# Fitting a minibinder to a head-tail connector protein

A proline set within a helix stands out at this mostly helical site on the head-tail connector protein from Liquorilactobacillus mali. Across from it lies a 65-residue minibinder, which makes contact through its first and third helices.

Target sequence: MAEETSETTIVDLNALKNSLRIDSATDDALLSQYIIAAQKSIQTAVGSDIDDFYTQDSVLPLYNVATLAIASSLYQHRSALSDTQTYAVDLTSNSIIGQLRGIYDSQVEVKDEESDADG

Starting binder: SNWVRRVFEFILRMLIPMMEKHGLPDLQRQLEEAQDLLERGLYLEVAERVIRAVREAVREIARRQ

Backbone model:
């Protein structure tokens, strides 16, 4: 069974299903919706105005980790339970989002400086 | 269900190669050592190791640029 997600590809339905060991297609639409929700949550918290930001070598692995962690948590939290194990996942994803925001903000600052220099 | 364990398995599988690619062998080794904590189900300790390693990796990669 292939469990691989390459660092050059964004996490997709098959990667999520492989990680959670889901063999049926019964929940494919729901799982795809949770991936989209995770991606939107990350992009809202980090930023979406820099082309190709999420495919950068230092960003993509962090984006993939956060996406899978959040989508997995959304899927498993259908019963709205929170415990110590779930907390560890949430703590990790929130920290990674903070790091992505820091990287994003530094790139916004470079873009603004380039604009000011031209003016 | 062991979904939390599987999430951390994916996290380590993704981040260990990232540390190697960016020339961060100390952080790579720290994440490899976290695999034992994960096998023992110590998820908060794995989370702490991942959080610390990512923070340091991001700082070092930015510094090199």
């Amino acid at each position: 069974m292939a469990e691989e997600t390459s660092e050059t590809t964004i996490v997709d339905l098959n990667a999520l299903k492989n990680s959670l060991r889901i063999d049926s297609a019964t929940d494919d639409a729901l799982l795809s919706q949770y991936i989209i929700a995770a991606q939107k949550s990350i992009q809202t918290a980090v930023g979406s105005d820099i082309d190709d930001f999420y495919t950068q070598d230092s960003v993509l692995p962090l984006y993939n980790v956060a996406t899978l962690a959040i989508a997995s948590s959304l899927y498993q939290h259908r019963s709205a339970l929170s415990d110590t194990q779930t907390y560890a996942v949430d703590l990790t994803s929130n920290s990674i989002i903070g790091q992505l925001r820091g990287i994003y903000d530094s790139q916004v600052e470079v873009k603004d400086e380039e604009s000011d220099a031209d003016g | 269900s062991n979904w939390v364990r599987r999430v951390f398995e994916f996290i380590l599988r993704m981040l260990i190669p990232m540390m190697e690619k960016h020339g961060l062998p100390d952080l790579q080794r720290q994440l490899e050592e976290a695999q034992d904590l994960l096998e023992r189900g110590l998820y908060l300790e794995v989370a702490e190791r991942v959080i610390r390693a990512v923070r340091e990796a991001v700082r070092e990669i930015a510094r090199r640029q």

Every structure and binding effect described here is predicted by computation, not measured. Each round mutates the template, meaning the best binder so far, and is judged against it.

## Round 1

What does Trp3Tyr do near the start of helix 1?

Result: Predicted affinity is essentially unchanged, so Trp3 stays. The smaller ring keeps tryptophan's contacts with target Ser72, Ser73, Gln76 and Thr86, but loses Val89.

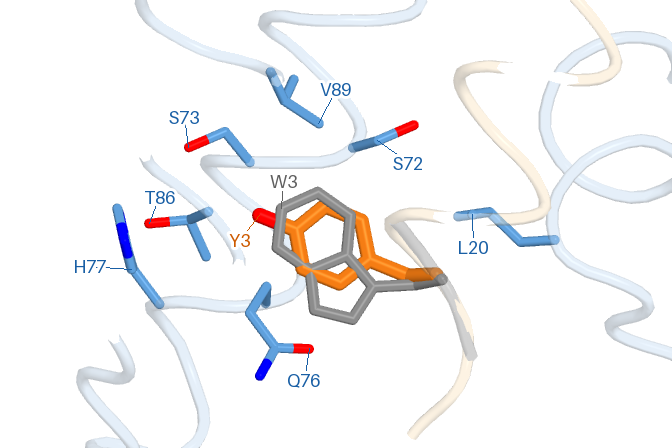
Trp3Tyr near target Ser72, Gln76 and Val89, with the old side chain gray, the new one orange and target residues blue. The close-ups each come from a single predicted structure, whose polar contacts are dashed; a bond that most other predictions lack is treated as absent in the text.

## Round 2

How does the binder respond to Glu9Leu in helix 1 with Ile61Tyr in helix 3?

Result: No real change in binding is predicted, and neither is kept. Glu9 only grazes target Arg21, and leucine finds no steady partner. Tyr61 rests on target Ser58, as isoleucine does.

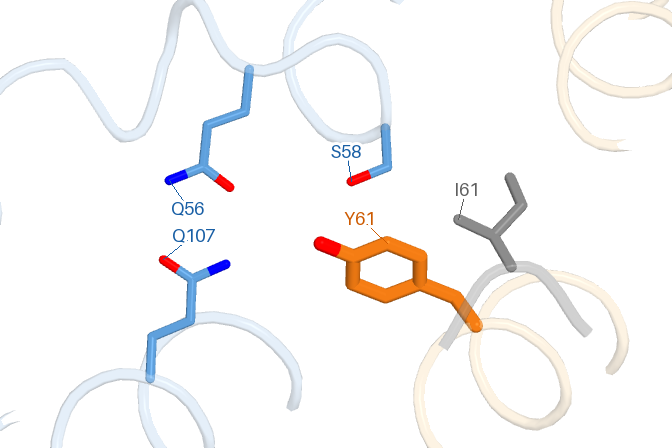
Ile61Tyr beside target Gln56, Ser58 and Gln107.

## Round 3

What follows from Leu15Trp in helix 1?

Result: It is predicted to weaken binding greatly and is dropped. Leu15 packs against target Val65, whereas the variant cannot be placed with confidence. Crowding by the large ring is plausible but unconfirmed.

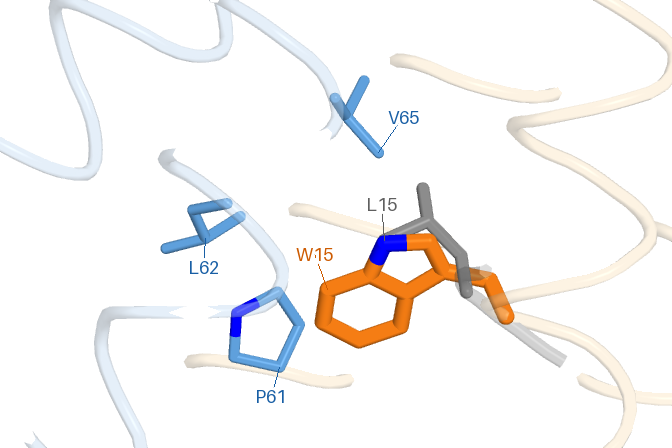
Leu15Trp with target Pro61, Leu62 and Val65.

## Round 4

How does His22Phe fare toward the end of helix 1?

Result: Predicted affinity stays level, and the template stands. Both rings lie against target Asp57 and Ser58, suggesting that histidine's polarity matters little here.

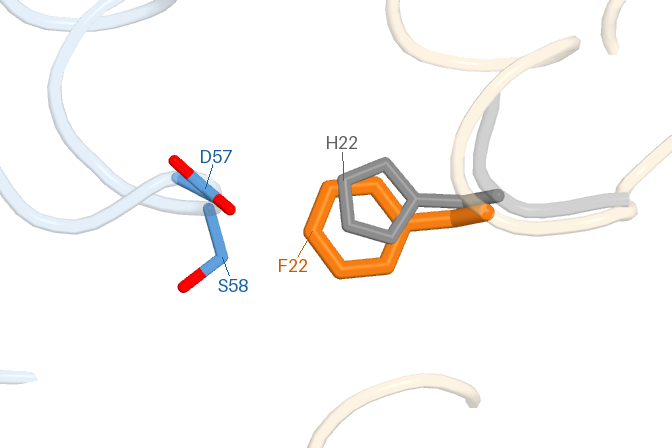
His22Phe next to target Asp57 and Ser58.

## Round 5

What happens with Arg5Gln and Met14Glu, both in helix 1?

Result: The pair leaves predicted binding much as it was and is set aside. Position 5 has no steady target contact either way. Met14 touches target Glu7, Pro61 and Val65; glutamate keeps only Val65, while binder Leu15 picks up Pro61, perhaps compensating.

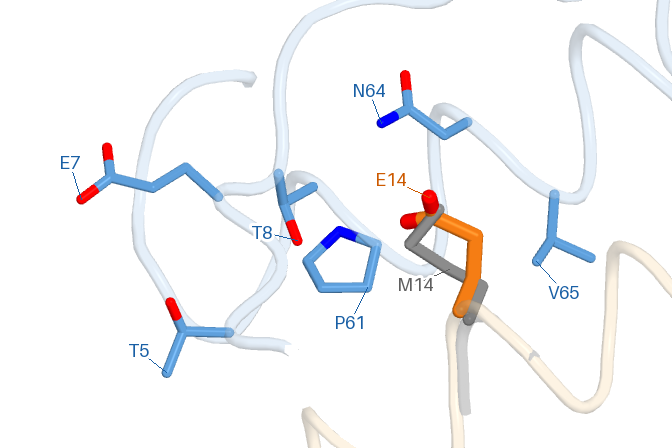
Met14Glu near target Glu7, Pro61 and Val65.

## Round 6

What is the effect of Met18Phe in helix 1?

Result: Predicted affinity hardly moves, so methionine remains. The rigid ring retains target Ser58 and Pro61 but gives up Leu62, which the flexible methionine reaches.

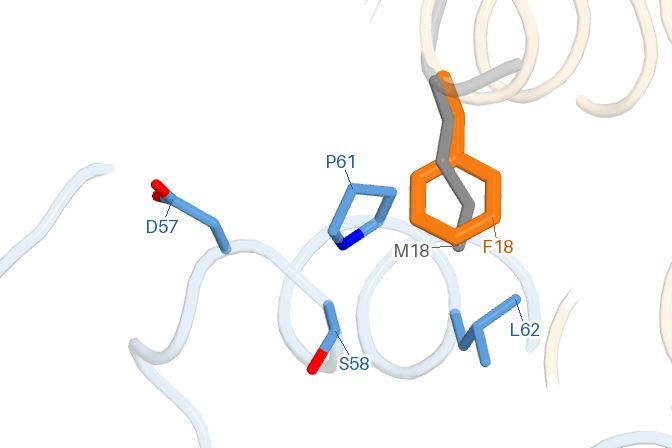
Met18Phe with target Ser58, Pro61 and Leu62.

## Round 7

What comes of pairing Trp3His with His22Phe?

Result: Together they are predicted to improve binding, and both enter the template. His3 trades most of tryptophan's contacts for target Leu20 and Leu81, staying against Gln76 and now hydrogen-bonding to it. Binder Arg6 leaves target Leu20 and hydrogen-bonds to target Asn18. Phe22 keeps the same partners and was neutral alone, so His3 is the likelier contributor, although it is not tested alone.

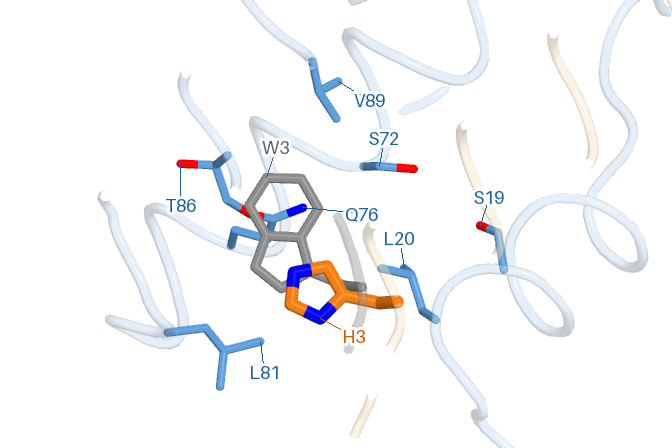
Trp3His among target Leu20, Gln76 and Leu81.

## Round 8

What does Leu44Asp do in helix 3?

Result: Predicted affinity is much higher, and Asp44 joins the template. Leucine packs on target Tyr87 and Ala88, while aspartate merely brushes Ala88. Binder Tyr43 also lets go of target Gln85. Lost contacts do not explain the gain; possibly this spot suits a short, charged side chain that can remain in water.

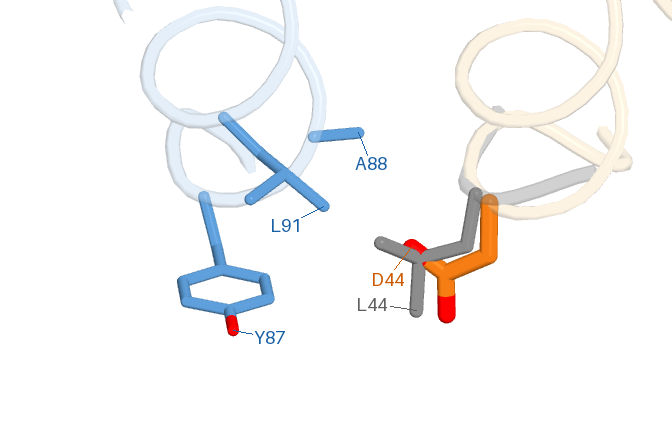
Leu44Asp opposite target Tyr87, Ala88 and Leu91.

## Round 9

How do Asn2Leu, in the opening loop, and Val4Ile, in helix 1, fare together?

Result: Binding is predicted to be about the same, and neither is adopted. Leu2 leans on target Arg21, which asparagine only skims. Ile4 shares valine's partners, target Gln85 and Val89.

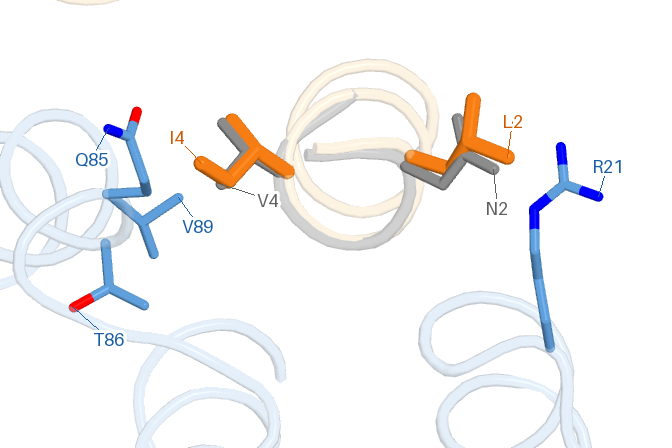
Val4Ile and Asn2Leu with target Arg21, Gln85 and Val89.

## Round 10

What happens when helix 3 takes Asp44Ser and Ile51Gly?

Result: The combination is predicted to impair binding and is discarded. Serine, like aspartate, scarcely meets target Ala88. Ile51 packs against target Leu91, Thr92 and Ser95, but glycine leaves just a faint touch on Ser95. Lost packing, glycine's tendency to loosen helices or the missing charge could each contribute.

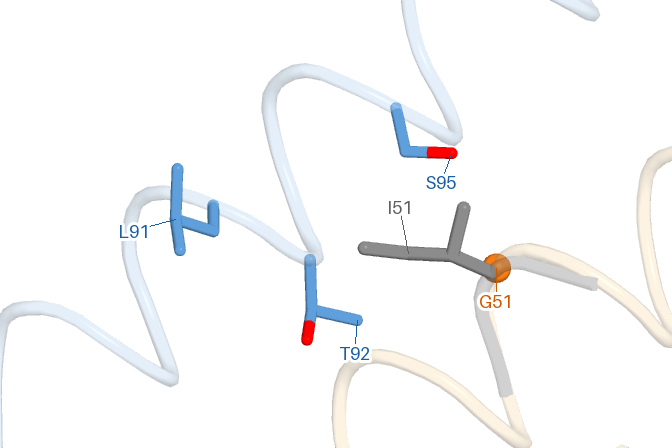
Ile51Gly facing target Leu91, Thr92 and Ser95.

## Round 11

What about Val58Leu, further along helix 3?

Result: Predicted affinity is lower, so valine stays. Val58 meets target Ile103. Leucine also reaches target Leu62 and Gln99, but binder Val54 loses Gln99, suggesting that the longer side chain disturbs its neighbor's fit.

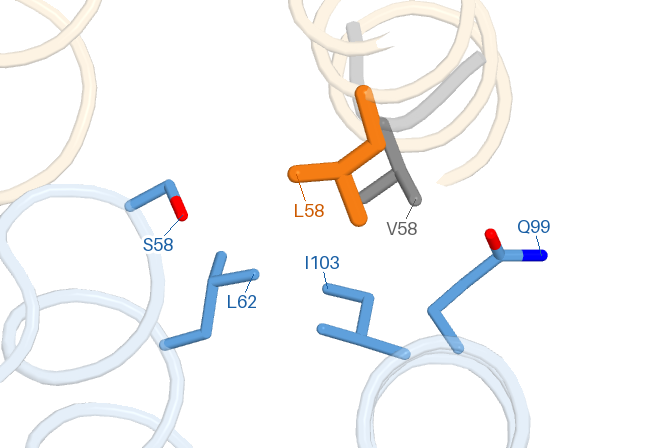
Val58Leu near target Leu62, Gln99 and Ile103.

## Round 12

How does the binder take Val4His in helix 1 with Arg55Phe in helix 3?

Result: The pair is predicted to weaken binding severely and is rejected. In the template, Val4 sits on target Gln85 and Val89, and Arg55 on target Gln99. The variant has no reliable modelled position, so its contacts are unknown and neither ring can be singled out.

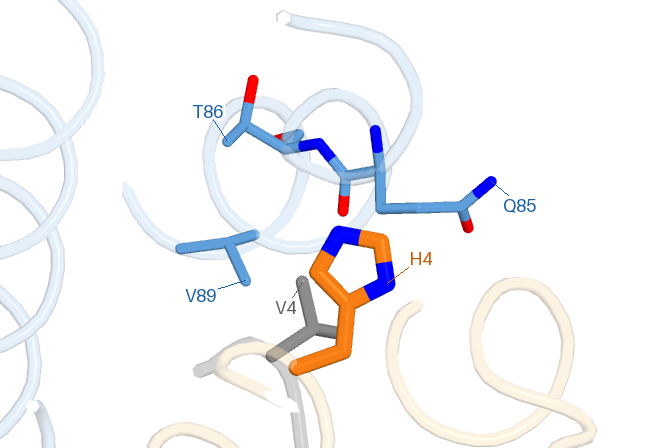
Val4His near target Gln85, Thr86 and Val89, with the variant overlaid on the template's pose.

## Round 13

What do Arg13Ser in helix 1 and Asp44Trp in helix 3 bring?

Result: They are predicted to impair binding, and the template holds. Neither residue at 13 has a steady target contact. Trp44 spreads over target Tyr87, Ala88 and Leu91, where aspartate hardly touches. This echoes the leucine of round 8, though Ser13 may contribute too.

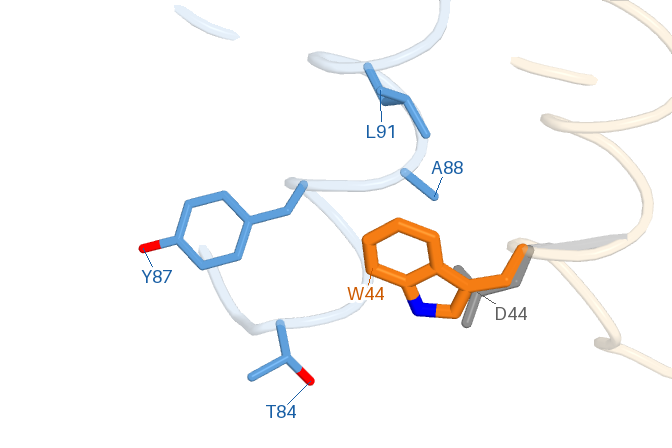
Asp44Trp beside target Tyr87, Ala88 and Leu91.

## Round 14

What does His3Tyr do in the current template?

Result: It is predicted to strengthen binding and is carried forward. The hydrogen bond to target Gln76 goes, but tyrosine packs across target Ser72, Ser73, Gln76, Thr84, Thr86 and Val89, and binder Arg6 regains target Leu20. Broader packing may explain the gain over histidine. Yet tyrosine only matched tryptophan in round 1, so its value may depend on the intervening mutations.

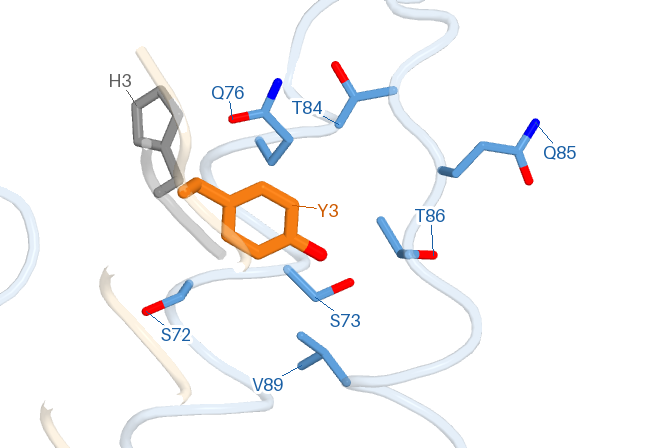
His3Tyr among target Ser72, Gln76, Thr84 and Val89.

## Round 15

What follows from Phe10Ser in helix 1 with Asp44Phe in helix 3?

Result: Predicted affinity is far lower, and both are dropped. Phe10 covers target Val11, Ser19, Asn64, Val65 and Leu68; serine keeps only Leu68. Phe44 replaces a glancing contact with packing on target Thr84, Tyr87, Ala88 and Leu91. Either the uncovered patch or the added ring could be costly.

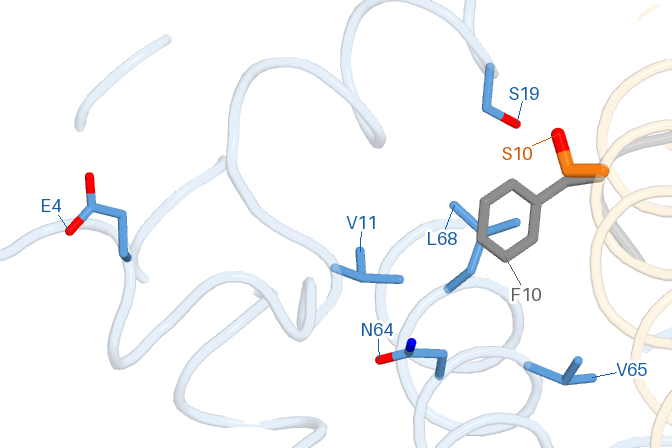
Phe10Ser with target Val11, Val65 and Leu68.

## Round 16

How does Asp44Tyr fare by itself?

Result: It is predicted to impair binding sharply, so aspartate remains. Tyrosine goes well beyond aspartate's light touch, packing on target Tyr87, Ala88 and Leu91 and hydrogen-bonding to the backbone of target Thr84. Meanwhile, binder Tyr3 loses Thr84. With the mutation isolated, the penalty traces to position 44, perhaps through added bulk, lost charge or both.

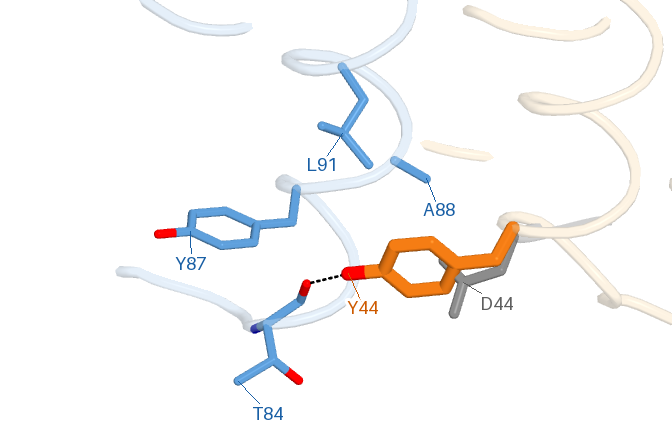
Asp44Tyr near target Thr84, Tyr87, Ala88 and Leu91.

## Round 17

What do Arg13Lys and Met14Thr do in helix 1?

Result: Predicted binding holds steady, and the template is unchanged. Position 13 shifts its slight contact from target Thr5 to Glu3. Thr14 keeps methionine's partners, target Pro61 and Val65, and adds a hydrogen bond to target Ser6 with no evident benefit.

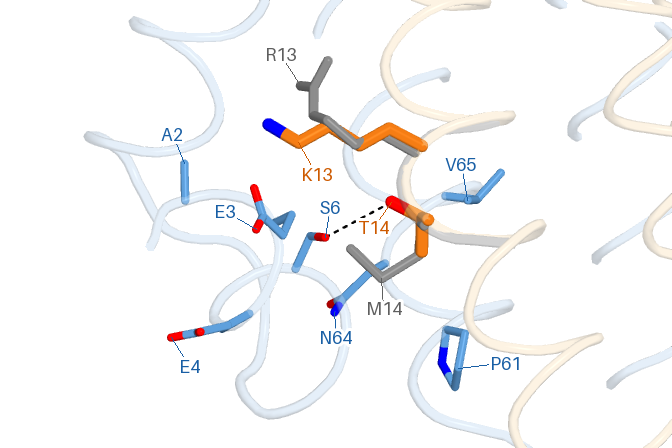
Met14Thr and Arg13Lys with target Glu3, Ser6, Pro61 and Val65.

## What this target wants from a binder

The best design is the template from round 14, carrying Trp3Tyr, His22Phe and Leu44Asp. Its interface is modelled with confidence, and its predicted affinity is much higher than the starting binder's.

Final binder: SNYVRRVFEFILRMLIPMMEKFGLPDLQRQLEEAQDLLERGLYDEVAERVIRAVREAVREIARRQ

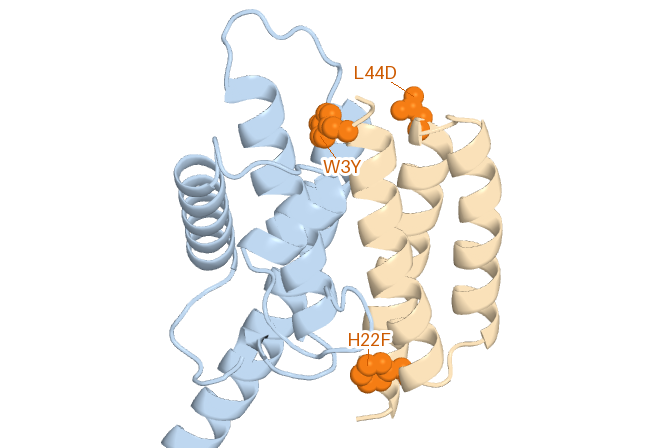
The final complex, with the target pale blue, the binder pale orange and side chains that differ from the start as orange spheres.

Along helix 1, the predictions favor a tyrosine at 3 against the polar patch around target Gln76, followed by a nonpolar face. Binder Val4, Val7, Phe8, Phe10, Ile11 and Leu15 together cover target Val65, Leu68 and Val89, though several are never varied. Positions 14, 18 and 22 tolerate the substitutions tried, and binder Lys21 retains its salt bridge to target Asp57.

Along helix 3, they favor compact nonpolar residues: Ile51 against target Leu91 and Thr92, and Val58 against target Ile103. The clearest preference is aspartate at 44, even though it hardly meets the target.

The predictions argue against leucine or aromatic rings at 44, tryptophan at 15 and leucine at 58. Shrinking Phe10 or Ile51, or placing rings at 4 and 55, also looks risky, although that evidence comes only from paired mutations. On this surface, extra contact often fails to raise predicted affinity.